Researcher: The target is a hydrogenase maturation protease: MGLSTKRILVFGNPLVKEDSLPPKLLPKLRKEFPELEFVEFDAAENLESEGEELAIIDSVKGIERVRIIESIDSLYESKRYSMHDFDLAITLKLLKKMSLVKRVRIFGVPAEYDEGRAFAELKALIKASLF

The starting minibinder is: PPLSPKEERKGAEELIAFAKEFDATGKSGPDDEIAMFEEIIRILERYPGSPHFDNIINKSRRIIKRLQ

Modeller: Every structure and binding outcome here comes from a prediction, not a measurement.

Researcher: The binder's His52, on helix 3, rests against the target's Met83, His84 and Asp87 and hydrogen-bonds to Asp87. What does His52→Phe do to the interaction?

Modeller: It is predicted to loosen it, so the starting design stays as the template. The mutant has no reliable placement, but a phenyl ring cannot hydrogen-bond to Asp87, which may explain the loss.

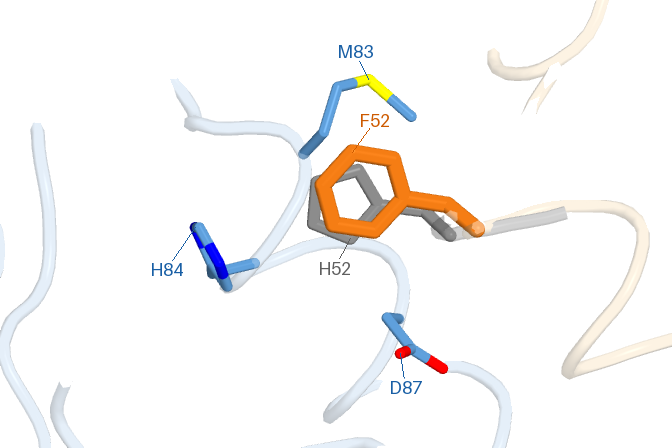
His52→Phe, with the old side chain gray, the new one orange, and target Met83, His84 and Asp87 blue. These views use one predicted model apiece and draw its polar contacts as dashes; the text goes by what most predictions agree on, which may be fewer bonds.

Researcher: Glu33, on binder helix 2, touches the target's Met98. Does Glu33→Lys strengthen, weaken or preserve binding?

Modeller: It strengthens it greatly, by this prediction, and the mutant becomes the template. Lys33 hydrogen-bonds to the backbone of target Lys97. Binder Met36 also meets Lys97, while binder Glu13 stops packing against target Tyr81. Lysine can donate a bond to a backbone carbonyl, as glutamate cannot, which plausibly helps.

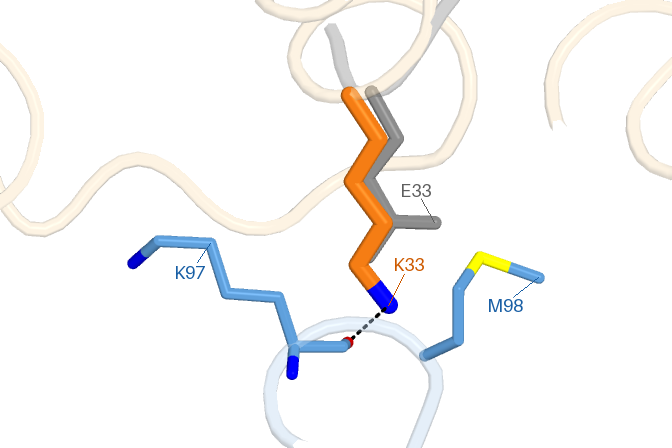
Glu33→Lys beside target Lys97 and Met98.

Researcher: In this template, His52 touches target Met83 and still bonds to Asp87. Is the binder improved by His52→Ser?

Modeller: It appears not; predicted binding worsens sharply. No dependable pose emerges. Serine is polar but probably too short to replace histidine, which seems to supply both packing and a hydrogen bond.

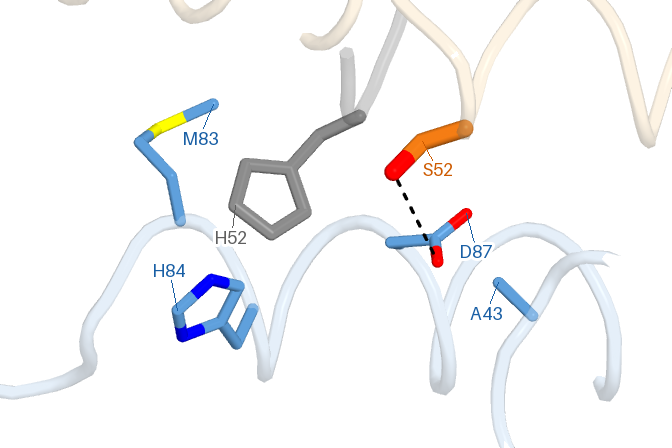
His52→Ser with target Met83, His84 and Asp87.

Researcher: Arg62, on binder helix 3, hydrogen-bonds to target Asn46 and forms a salt bridge with Glu48. Is Arg62→His a gain or a loss?

Modeller: A large predicted loss. The new contacts are uncertain, but histidine is shorter and mostly neutral, so it likely forfeits the salt bridge.

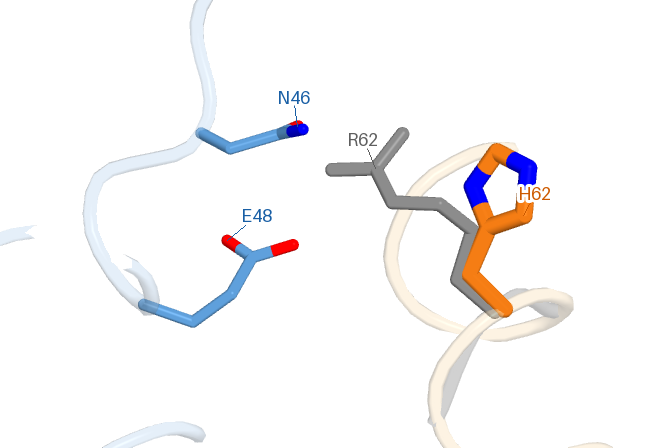
Arg62→His laid onto the template's pose, near target Asn46 and Glu48.

Researcher: Ile56, on the same helix, lies against the target's Phe86 and Ile90. What does Ile56→Met do?

Modeller: It loosens the modelled interaction severely, leaving no trustworthy pose. Both residues are hydrophobic, so this patch may need isoleucine's compact, branched shape over a longer, flexible chain.

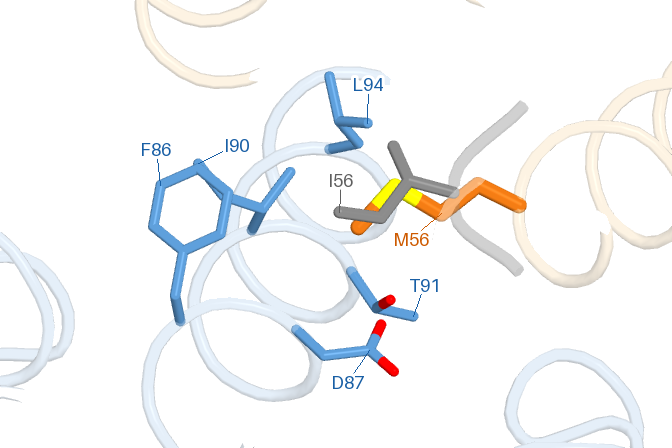
Ile56→Met among target Phe86, Asp87, Ile90, Thr91 and Leu94.

Researcher: Leu15, on binder helix 1, also contacts target Phe86 and Ile90. What is your estimate for Leu15→Pro?

Modeller: Much weaker binding is expected, and the binder cannot be placed with confidence. Proline lacks the backbone hydrogen that a helix needs, so it probably distorts helix 1 as well as removing leucine's packing.

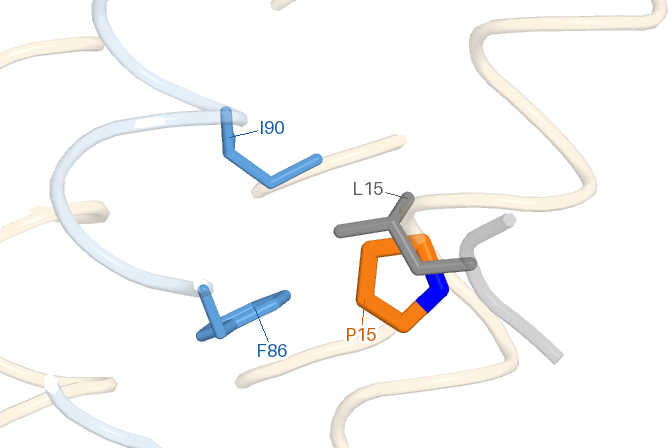
Leu15→Pro facing target Phe86 and Ile90.

Researcher: Lys59, on binder helix 3, hydrogen-bonds to the target's Ala43 backbone and to Thr91, which it also lies against. Does Lys59→Tyr improve the binder?

Modeller: Apparently not; computed binding is far worse. Tyrosine touches target Glu45 and Thr91 and bonds to the Leu47 backbone. Both lysine bonds vanish, as does one from binder Arg9 to the target's Lys79 backbone. The bulky ring may shift how the binder sits.

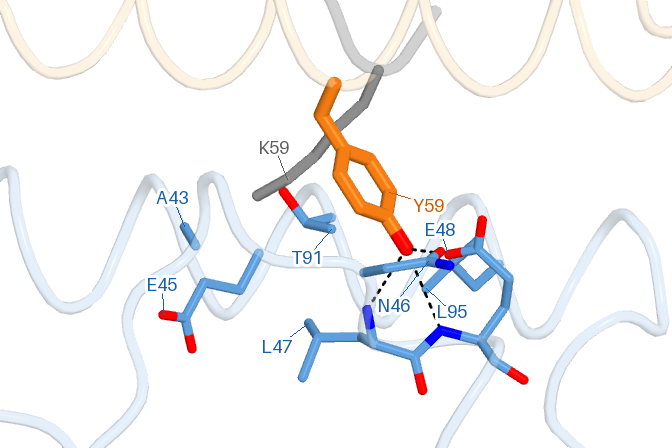
Lys59→Tyr with target Ala43, Glu45, Leu47 and Thr91.

Researcher: Ala12, on binder helix 1, nestles against target Tyr81 and Phe86. Is Ala12→Trp a gain or a loss, in your view?

Modeller: A heavy loss, as modelled. There is no convincing pose, and the likely cause is that tryptophan cannot fit where a methyl group sits.

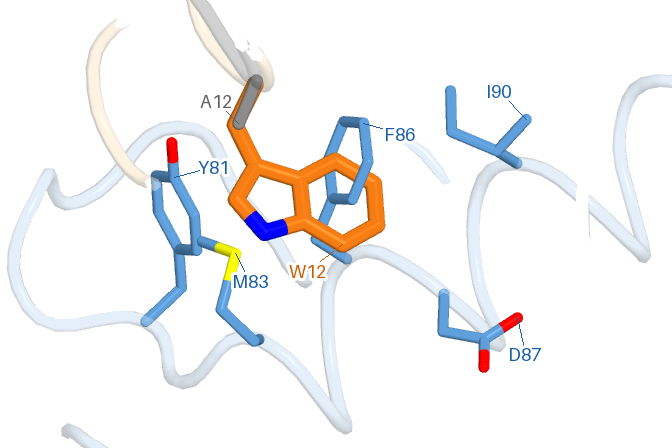
Ala12→Trp overlaid on the template's pose, with target Tyr81, Met83 and Phe86.

Researcher: What does Arg62→Asn do, given the binder arginine's links to target Asn46 and Glu48?

Modeller: It loosens the predicted interaction greatly, with no settled placement. Asparagine can hydrogen-bond, but like histidine it lacks arginine's reach and steady positive charge, which suggests that those features matter.

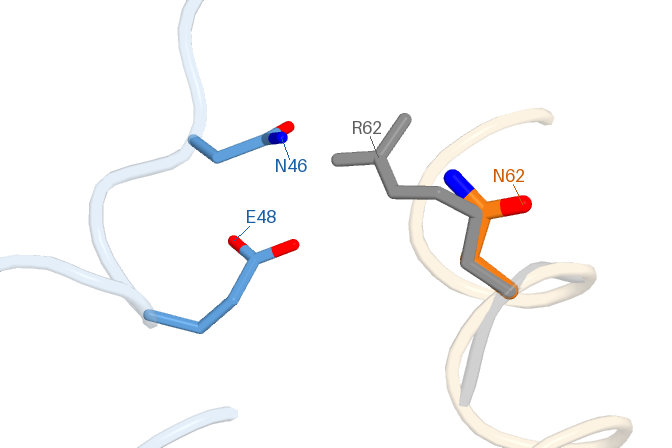
Arg62→Asn superimposed on the template's pose, beside target Asn46 and Glu48.

Researcher: Ala12→Thr is a smaller edit to the binder residue facing target Tyr81 and Phe86. Does it strengthen, weaken or preserve binding?

Modeller: It weakens it sharply, by this prediction, and the pose is again unreliable. Together with tryptophan, this suggests very little spare room. Threonine also suits a helix less well than alanine.

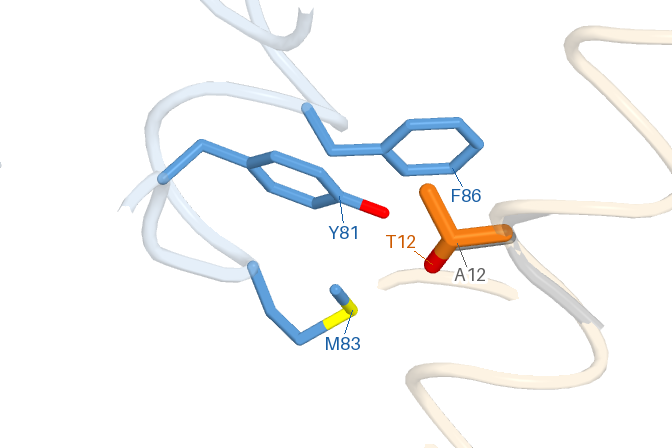
Ala12→Thr laid onto the template's pose, near target Tyr81, Met83 and Phe86.

Researcher: Arg9, on binder helix 1, bonds to the backbone of target Lys79 and Tyr81 and leans on Tyr81. Is the binder improved by Arg9→Gln?

Modeller: It appears not; expected binding falls steeply. The mutant's contacts cannot be trusted, but glutamine probably cannot span both backbone sites on this target loop as arginine does.

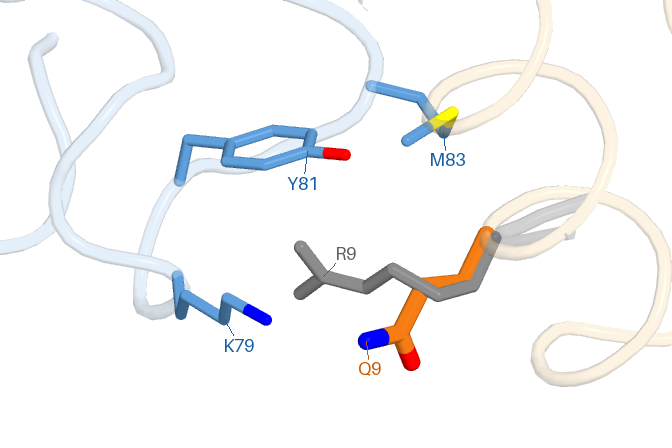
Arg9→Gln overlaid on the template's pose, with target Lys79, Tyr81 and Met83.

Researcher: Ala19, further along binder helix 1, touches target Lys93. Would you call Ala19→Ile a gain or a loss?

Modeller: A predicted gain, so it joins Lys33 in the template. Ile19 reaches target Ile90, while binder Glu13 and Ile40 pick up contacts with target Tyr81 and Leu94, respectively. The larger hydrophobic side chain seems to fill space that alanine leaves empty.

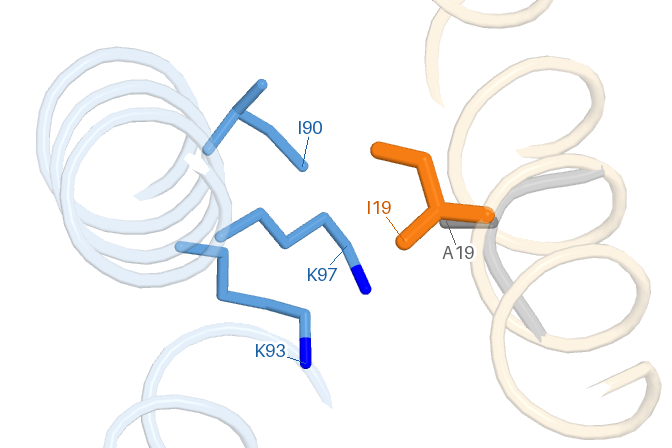
Ala19→Ile beside target Ile90, Lys93 and Lys97.

Researcher: The binder's Lys59 now bonds to the target's Ala43 backbone and rests on Thr91. What does Lys59→Leu do to the interaction?

Modeller: It tightens it in the prediction, and the edit is carried into the template. Leu59 sits against target Thr91 and Leu94; binder Asn55 gains packing with target Ala43, and binder Arg62 with target Asn46. Leucine likely extends the hydrophobic contact enough to repay the lost bond, without tyrosine's bulk.

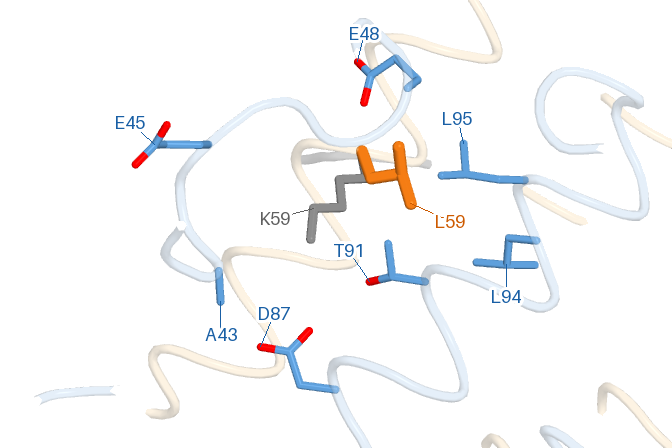
Lys59→Leu among target Ala43, Thr91, Leu94 and Leu95.

Researcher: Met36, on binder helix 2, contacts target Lys97. What is your best estimate for Met36→Arg?

Modeller: It preserves predicted binding, and the template keeps methionine. Arg36 makes no consistent contact with the target, which suggests that the methionine contact contributes little.

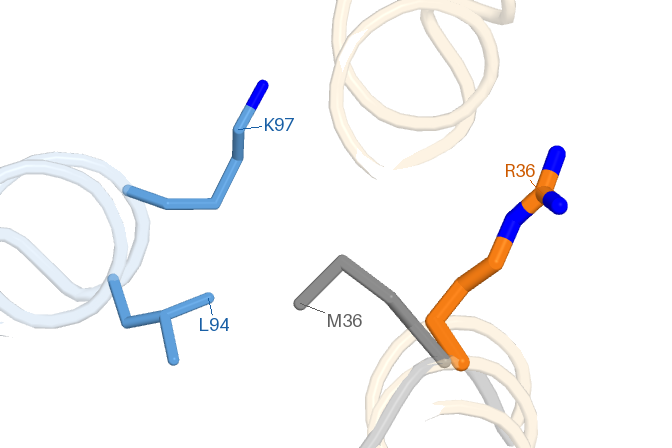
Met36→Arg near target Leu94 and Lys97.

Researcher: Glu8, on binder helix 1, lies against target Met83. Does Glu8→Asp improve the binder?

Modeller: It appears not; computed binding hardly changes, so Glu8 stays. Aspartate still touches Met83, though binder Asn55 loses its contact with target Ala43. Either length of acidic side chain seems adequate.

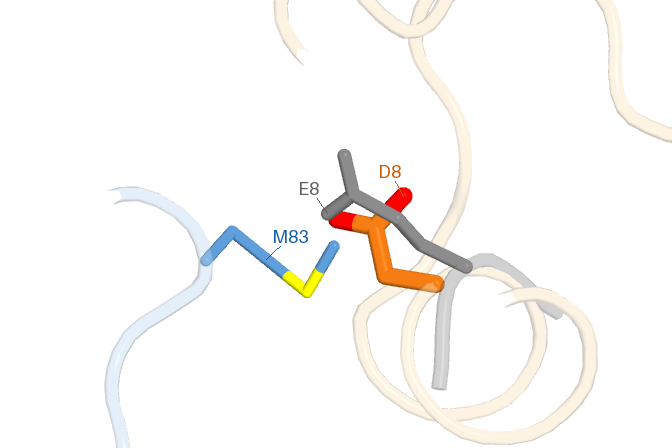
Glu8→Asp next to target Met83.

Researcher: Arg66, on binder helix 3, meets target Leu100. Is Arg66→Leu a gain or a loss?

Modeller: Seemingly neither; it is a wash in the prediction, and the template is unchanged. Leu66 only grazes Leu100. Binder Phe22 gains contact with target Lys97, while binder Arg9 loses its bond to the target's Lys79 backbone, and these shifts may cancel out.

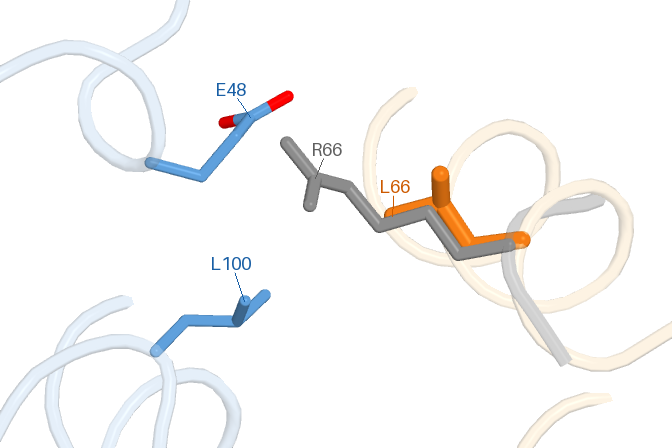
Arg66→Leu with target Glu48 and Leu100.

Researcher: Which design is best overall?

Modeller: The template carrying Glu33→Lys, Ala19→Ile and Lys59→Leu, which is predicted to bind far better than the start and has a confidently modelled interface: PPLSPKEERKGAEELIAFIKEFDATGKSGPDDKIAMFEEIIRILERYPGSPHFDNIINLSRRIIKRLQ

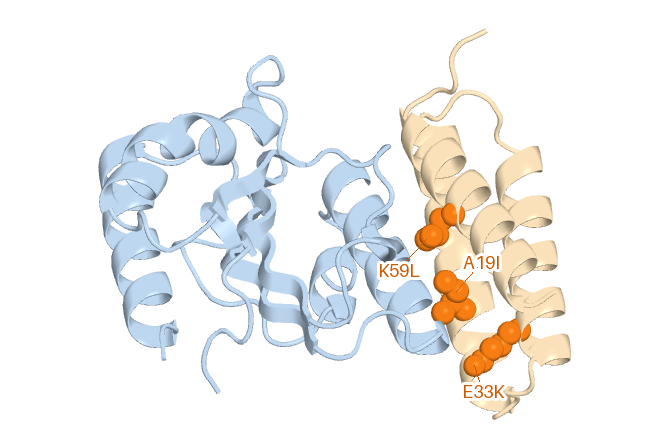
The final complex, with the target pale blue, the binder pale orange, and the side chains of Ile19, Lys33 and Leu59 as orange spheres.

Researcher: What does this target want from a binder?

Modeller: The predictions favor closely fitted hydrophobic side chains along the target's helical face of Phe86, Ile90, Leu94 and Met98. On the binder, that means leucine at 15 and 59, isoleucine at 19 and 56, and a small alanine at 12. Binder Ile16, Phe37, Ile40, Phe53, Ile63 and Leu67 also cover this face, though no mutant tests them.

Around that core, they favor specific polar residues on the binder: Arg9 for the target's Lys79 and Tyr81 backbone, His52 for its Asp87, and Arg62 for its Asn46 and Glu48. Lysine is strongly preferred to glutamate at binder position 33, although in the final complex it simply touches target Met98, so its backbone bond may not be the whole explanation. Binder positions 8, 36 and 66 tolerate the edits tried.

The predictions argue against enlarging the binder's Ala12, putting proline at 15, methionine at 56 or tyrosine at 59, and replacing Arg9, His52 or Arg62 with side chains that lack their reach, charge or hydrogen bonding.